Mutating a nanobody against Acidaminococcus dephospho-CoA kinase

The chemical problem at this site is that greasy and charged side chains sit close together, spread over helices, a strand and several loops. A binder has to cover leucines and methionines without stranding the neighboring acids and lysines away from water or a partner. The target is dephospho-CoA kinase from Acidaminococcus, possibly just one domain of it, and the binder is a 113-residue nanobody. All structures here are computed models, and every binding outcome is a prediction drawn from them, not a measurement.

Target sequence: MIIGLTGGIASGKSTVSAYLAQKGIPVFDADRSGWHVEEKGSPCLARLAKRFGEKILMADGRLDRTRLAALAFSSKEATQDLNAIVHGAIKEERDAFLRLHKDDSLVVIDAPLLLEGHWESVCDEVWLVFIPEEEQVRRAMKRSGITRKEVLMRIRRQMPLVEKRKMADVIIDNSQTLEALYEQVDQALMKALERASTMENEKFS

Starting nanobody: EVQLVESGGGVVQPGGSLRLSCVASRILGPDRLMAWYRQTPGNQRDWLATILNGDFTMYADSVKGRFTVSRDNAKNTVYLQMNSLRPEDTALYYCRDQVNSYWGQGTLVTVSS

In silico complex, binder last:
């Protein structure tokens, strides 16, 4: 069973992801994958060097991020090519993760833009870590020191929360205590495992 | 890598009881998902029970009310208490780290008159 874990800005998705990992559940972290695909010797870095020139590489073969940024953000086409190469590499790592864990009862794909990227197509269930928009604003301002206006602009660039709620199979409310959050995660997890285990037993009867 | 060792299997009469134990090679923590499975010859392993912690357990319909899964974290051990045993419960019983591919070697339970 593949659970897609997502959430809006400042929702506390990382708290849920860490809690699931503590239970021994394999978690694919799309943000960490974004850093990993650009490491020295990666296929992604080779594709970037082919598109933008070997001058994006330092003498030791690591990515010169300043040089890449200067080249990639010089035009709309270059920016689009950078994004396609990097997002493609992240999807390749996601798919490799899913193949590695194909026999595991349960895995998690943790992606903040899971629904915007249409990754629900590879998930059996989508879990949305939810807080009301005013709570998102309050928490984001407190955590990062950015203005209310800036937080609202970031929220509006994502899929509307109303649409995310319609696409999610499970809503995990993080507007209460940490204990209440964990209890909801535990109950959602037990229901998902019951469904997966029952289907496993019936499939071969 | 975790190694799991089951014990407590044996021969019992119908209506009898057994308690199976599963000891892990290292401490797994109280939140680790642990499960019991069983296998009869020529069949796949069937899921029986899962424990998250003392408050969250679930069972296959075939064993509800007869089997109880529990955990002793101080002993790094998971238990399966099996009551009202039937001949159809005869199987090789396995402990599993529920979400990973770590299995024990199994312990044999035979229920016969």
């Amino acid at each position: 069973m593949i659970i897609g874990l997502t959430g809006g800005i400042a929702s506390g998705k990382s708290t849920v992801s860490a809690y699931l990992a503590q239970k021994g559940i394999p978690v694919f972290d799309a943000d960490r994958s974004g850093w990993h695909v650009e490491e020295k010797g990666s296929p992604c870095l080779a594709r970037l060097a082919k598109r933008f020139g070997e001058k994006i590489l330092m003498a030791d073969g690591r990515l010169d991020r300043t040089r890449l940024a200067a080249l990639a953000f010089s035009s709309k086409e270059a920016t689009q090519d950078l994004n396609a190469i990097v997002h493609g590499a992240i999807k390749e790592e996601r798919d490799a993760f899913l193949r590695l864990h194909k026999d595991d009862s349960l895995v998690v794909i943790d992606a903040p833009l899971l629904l915007e990227g249409h990754w629900e197509s590879v998930c059996d269930e989508v879990w949305l870590v939810f807080i009301p928009e005013e709570e998102q604003v309050r928490r984001a301002m407190k955590r990062s020191g950015i203005t209310r206006k800036e937080v609202l602009m970031r929220i509006r660039r994502q899929m509307p929360l109303v649409e995310k709620r319609k696409m999610a199979d499970v809503i995990i409310d993080n507007s209460q205590t940490l204990e209440a959050l964990y209890e909801q995660v535990d109950q959602a997890l037990m229901k998902a495992l019951e469904r997966a285990s029952t289907m496993e037993n019936e499939k071969f009867s | 890598e975790v190694q799991l060792v089951e014990s407590g299997g044996g021969v019992v009469q119908p209506g009898g009881s057994l308690r199976l134990s599963c000891v892990a090679s290292r401490i797994l923590g109280p939140d680790r998902l642990m499960a019991w499975y069983r296998q009869t010859p020529g069949n796949q392993r069937d899921w029986l029970a899962t424990i998250l912690n003392g408050d969250f357990t679930m069972y296959a319909d075939s064993v509800k009310g007869r089997f109880t899964v529990s955990r002793d974290n101080a002993k790094n051990t998971v238990y399966l208490q099996m009551n009202s045993l039937r001949p159809e419960d005869t199987a090789l019983y396995y402990c599993r780290d529920q979400v990973n591919s770590y299995w024990g070697q199994g312990t044999l339970v035979t229920v016969s008159s």

Numbering runs straight along each chain, with no antibody scheme. Every mutation is in the binder, and each mutant is built on the running best and compared with it. At first that is the starting nanobody, which the modeling cannot place reliably on the target.

The first mutant combines L33Y in CDR1 with T50V in CDR2, and neither old residue has contacts that can be trusted. This variant is predicted to be a weaker binder than the running best. Adding an aromatic ring and removing a hydroxyl leaves the placement uncertain, so there is no structural explanation to offer, and both mutations are dropped.

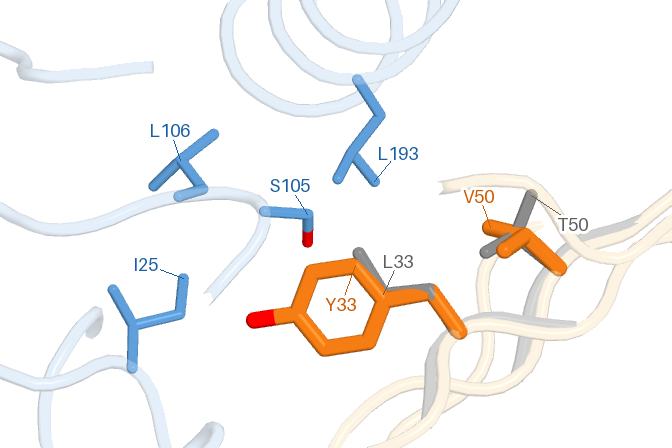
L33Y and T50V near target I25, S105, L106 and L193, with the old binder laid onto the new pose, old side chains in gray, new ones in orange and target residues in blue. Dashes in these pictures mark polar contacts in a single prediction; the text follows the consensus of the predictions, so the two can differ.

S101K puts a long, positive side chain in CDR3, replacing a serine with no known partner. With this mutation, affinity for the target will probably decrease. The binder still has no dependable position, so the cause is unclear, and the starting sequence stays.

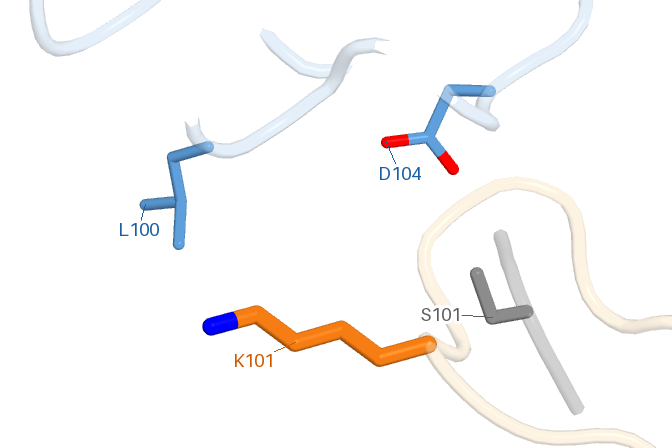
S101K, shown with target L100 and D104.

Next come L52I in CDR2 and N100K in CDR3, again at positions without reliable contacts. The binder with this pair is predicted to be a far stronger hit than the running best, and it now settles into a defined pose. Binder I52 lies against target D186, L189, M190 and L193, a mostly nonpolar stretch of helix, while binder K100 forms a salt bridge with target D104 in a loop. A hydrophobic anchor and a charge pair plausibly fix the orientation together, though their shares cannot be separated. Both are carried forward.

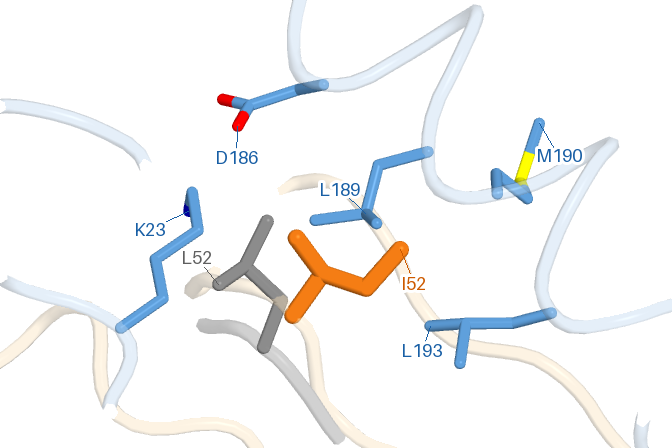
L52I, shown with target K23, D186, L189, M190 and L193.

T50I in CDR2 is paired with Q98M in CDR3. Binder T50 makes no consistent contact, and Q98 hydrogen bonds through its backbone to target S105. In this variant, the predicted hold on the target is much weaker. I50 reaches target L193, M98 keeps the backbone bond, and binder D31 and R96 find polar partners in target Q22 and E200. However, binder R32 leaves target G24, F56 leaves target Q187, and L33 loses its backbone bond to target K23. The extra hydrophobic bulk may shift the binder off its seat. Neither mutation is kept.

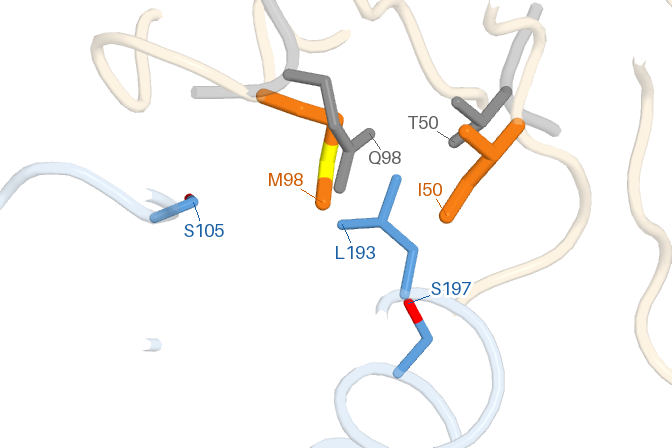
Q98M and T50I, shown with target S105, L193 and S197.

R32G removes a CDR1 side chain at a position that rests against target G24. It renders the binder far less potent in the prediction, and the pose becomes uncertain. Glycine offers little packing surface and loosens the backbone, either of which could unsettle the loop. R32 stays.

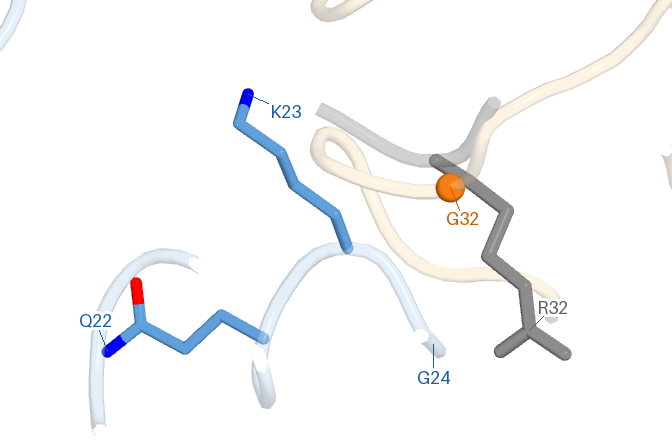
R32G, shown with target Q22, K23 and G24.

The next mutant has F56Y in CDR2 and R96Y in CDR3. Binder F56 lies across target E183, D186, Q187 and M190, while R96 has no regular partner. Taken as a pair, these mutations appear to disfavor binding strongly in the model. No reliable pose remains. The added hydroxyl at 56 may fit poorly against the helix, but the changed charge and shape at 96 could equally be responsible. Both are discarded.

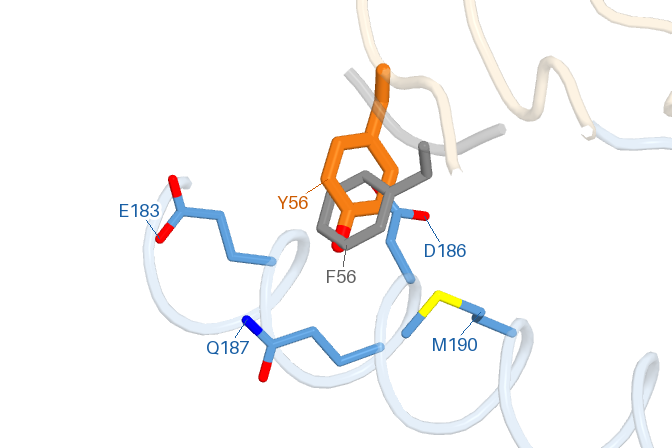
F56Y, shown with target E183, D186, Q187 and M190.

N53S shortens a CDR2 residue that hydrogen bonds to target D186. The N53S variant is predicted to be a stronger binder than the running best. Serine bonds to the same aspartate, so the contacts alone do not explain the gain. Perhaps a small hydroxyl makes that bond with less crowding than an amide. S53 joins the running best.

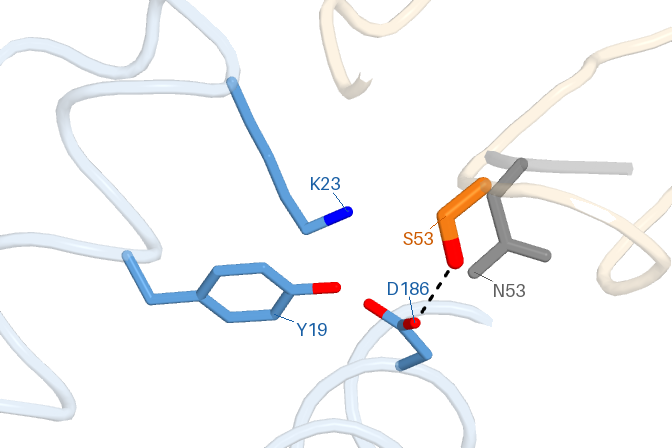
N53S, shown with target Y19, K23 and D186.

V99Q changes a CDR3 valine that packs against target I25 and L106 and shares a backbone hydrogen bond with target S105. With glutamine here, affinity will probably fall sharply. Q99 contacts target G24, I25 and P26 but loses L106 and the backbone bond, and the neighboring binder K100 loses its salt bridge to target D104. Valine is compact, nonpolar and comfortable in an extended backbone, so it likely holds this stretch in line with the target strand. It is retained.

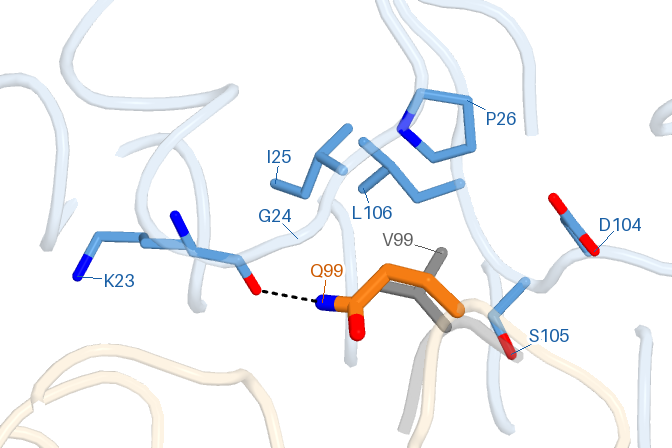
V99Q, shown with target residues including G24, I25, P26, D104, S105 and L106.

I52L and T57H are both in CDR2. Binder I52 covers target D186, L189, M190 and L193 and makes a backbone bond to target K23, whereas T57 only grazes target M190. The binder with this pair is a weaker predicted hit than the running best. L52 keeps those contacts except L193, and H57 still just brushes M190. Elsewhere, binder V99 gains target G24 and D31 loses target K23. Isoleucine's branching may suit the helix better, although the histidine could contribute to the loss. Neither mutation is adopted.

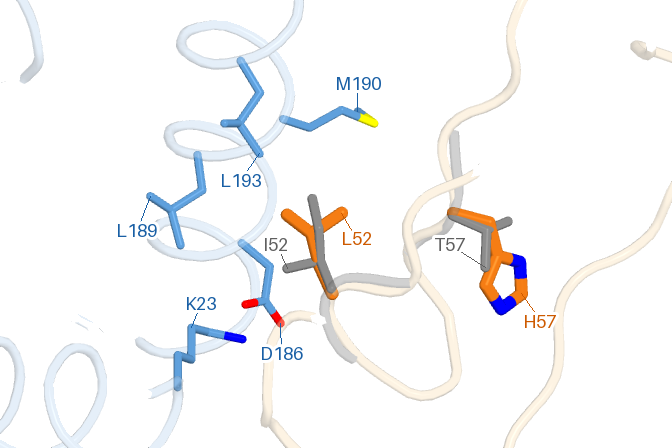
I52L and T57H, shown with target K23, D186, L189, M190 and L193.

F56Y is now combined with K100E. Binder F56 sits on target E183, D186 and Q187, and K100 has its salt bridge to target D104 plus a hydrogen bond to target H101. In this variant, the modeled hold on the target is far weaker, with no trustworthy placement. Putting an acid where a lysine faces an aspartate should be repulsive. Still, F56Y is common to two mutants that lose the pose, so the charge reversal cannot take all the blame. The running best is unchanged.

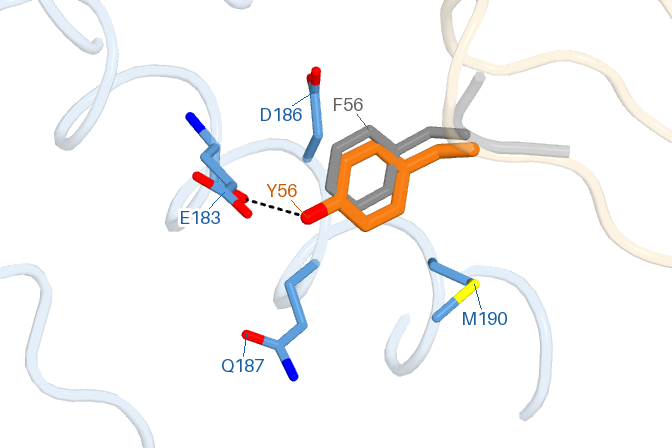
F56Y, shown with target E183, D186, Q187 and M190.

R32Y and S53H introduce rings in CDR1 and CDR2, where binder R32 touches target G24 and S53 bonds to target D186. Together they are predicted to render the binder much less potent. The model no longer settles on a pose. Histidine may be too large for the space serine occupies, but the tyrosine is not tested separately. Both are dropped.

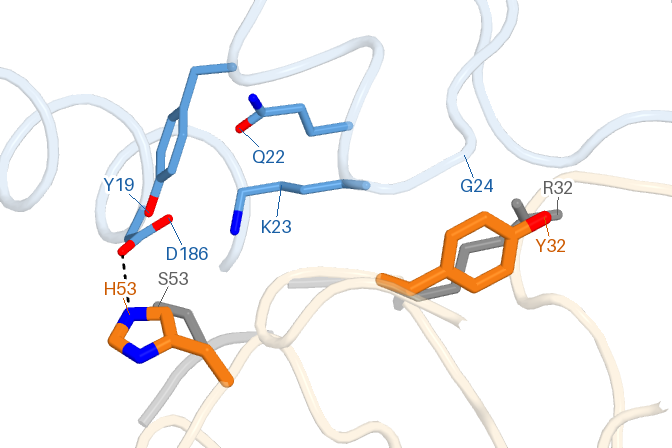
R32Y and S53H, shown with target Y19, Q22, K23, G24 and D186.

T57N in CDR2 and R96T in CDR3 alter two lightly engaged residues, with binder T57 skimming target M190 and R96 lacking a stable contact. Taken together, they appear roughly binding-neutral in the prediction. Neither new residue holds a contact. Binder V99 gains target D104, while D31 loses target Y19 and K23 and I52 loses target L189. Positions 57 and 96 seem to contribute little in this background, and the running best stays as it is.

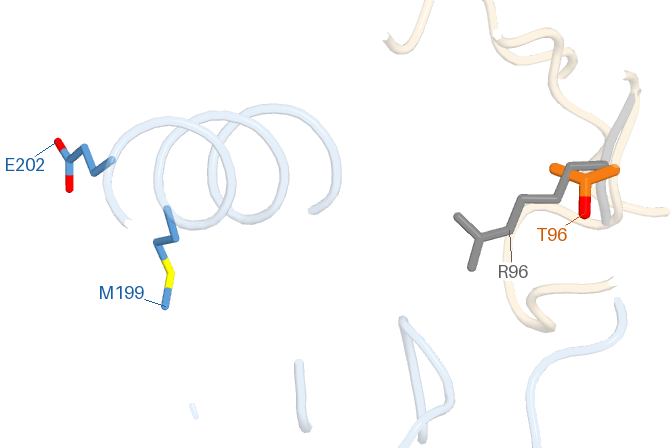
R96T, shown with target M199 and E202.

Another mutant pairs R32Y with S53T, again replacing the binder's contact with target G24 and its hydrogen bond to target D186. This variant is predicted to be a weaker binder than the running best. Y32 packs on target K23 and G24, but T53 only brushes target Y19, K23 and D186, without the hydrogen bond. CDR3 also rearranges: binder Q98 and V99 lose their backbone bonds to target S105, V99 leaves target I25, and K100 adds contacts along target D103 to S105. Threonine's methyl may misalign its hydroxyl, consistent with a preference for something small at 53, though tyrosine could also drive the shift. Neither is kept.

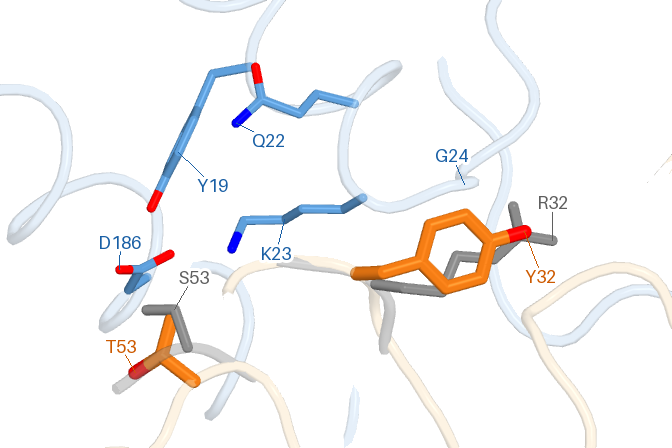
R32Y and S53T, shown with target Y19, Q22, K23, G24 and D186.

M58K puts a charge on a CDR2 position that spans target M190, L193 and E194. In the event of this mutation, affinity will probably decrease. K58 retains only M190 and forms no salt bridge with E194. Binder L33 gains target L189, while D31 loses target Y19. The spot seems to reward nonpolar coverage despite the nearby acid, so methionine stays.

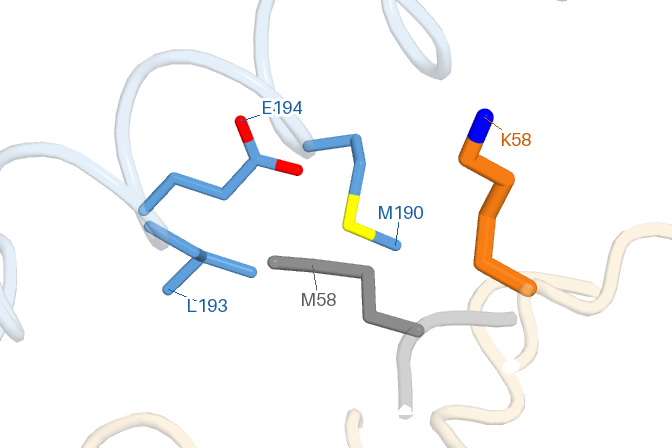
M58K, shown with target M190, L193 and E194.

D31Q in CDR1 is combined with S101K in CDR3. Binder D31 packs against target Y19 and K23, and S101 hardly reaches target D103. The binder with this pair is a stronger predicted hit than the running best. Q31 hydrogen bonds to target Y19 and K23 and packs against Y19 and Q22, while K101 only skims target D103 and E202. The framework also engages the target's tail, with binder Q44 against E202 and R45 bonding backbone to backbone with E202 and packing on F204. Glutamine's extra reach is an attractive explanation, but the lysine may help in this background, where the binder has a defined pose. Both are carried forward.

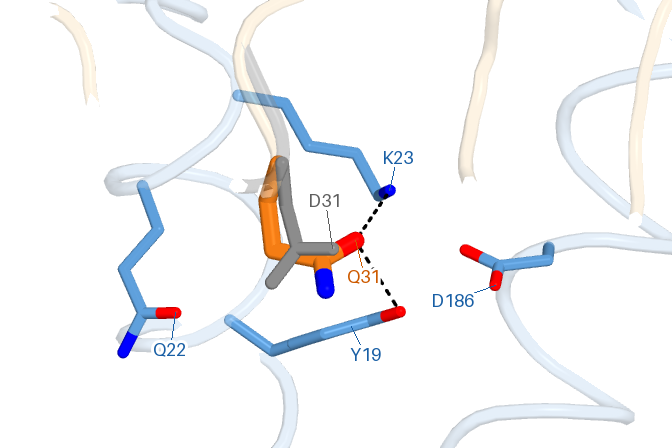
D31Q, shown with target Y19, Q22, K23 and D186.

Q31A trims the CDR1 glutamine that bonds to target Y19 and K23 and also touches Q22. In the Q31A variant, the predicted hold on the target is weaker. Alanine keeps only the Q22 contact. Binder Q44 and R45 also lose their contacts with target E202, and D46 loses a hydrogen bond to target N201. Since K101 is still present, this supports a contribution from the glutamine itself, probably through its hydrogen bonds. Q31 stays.

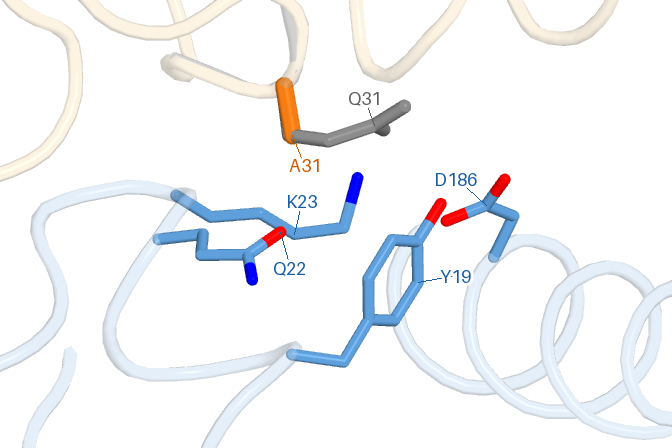
Q31A, shown with target Y19, Q22, K23 and D186.

The best design overall carries D31Q, L52I, N53S, N100K and S101K. It has a confidently modeled interface and is predicted to bind far better than the starting nanobody.

Final sequence: EVQLVESGGGVVQPGGSLRLSCVASRILGPQRLMAWYRQTPGNQRDWLATIISGDFTMYADSVKGRFTVSRDNAKNTVYLQMNSLRPEDTALYYCRDQVKKYWGQGTLVTVSS

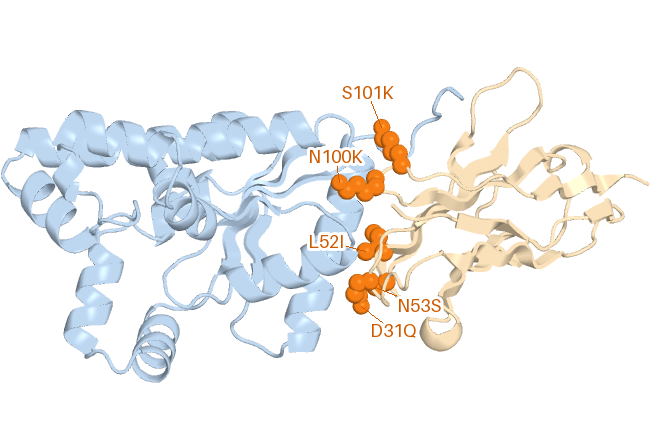
The whole final complex, with the target in pale blue, the binder in pale orange and the side chains that differ from the start as orange spheres.

For this target, the predictions favor nonpolar coverage of the helix around M190 and L193, supplied by binder I52, F56 and M58, with a small hydrogen bond donor at binder 53 facing target D186. In CDR3, they favor a compact hydrophobe at 99 against target I25 and L106, backbone bonds to target S105, and a positive residue at 100 beside target D104. In CDR1, they favor glutamine at 31 reaching target Y19 and K23, and keeping arginine at 32 against target G24. The final model adds contacts with the target's tail, from M199 to F204, through binder Q39, Q44 to W47 and R96, although that framework surface is untested by mutation.

The clearest things the predictions disfavor are glycine at binder 32, alanine at 31, glutamine at 99 and lysine at 58. Larger residues at 53, tyrosine at 32 or 56 and an acid at 100 also look unfavorable, with the caution that those are judged only in combination with other mutations.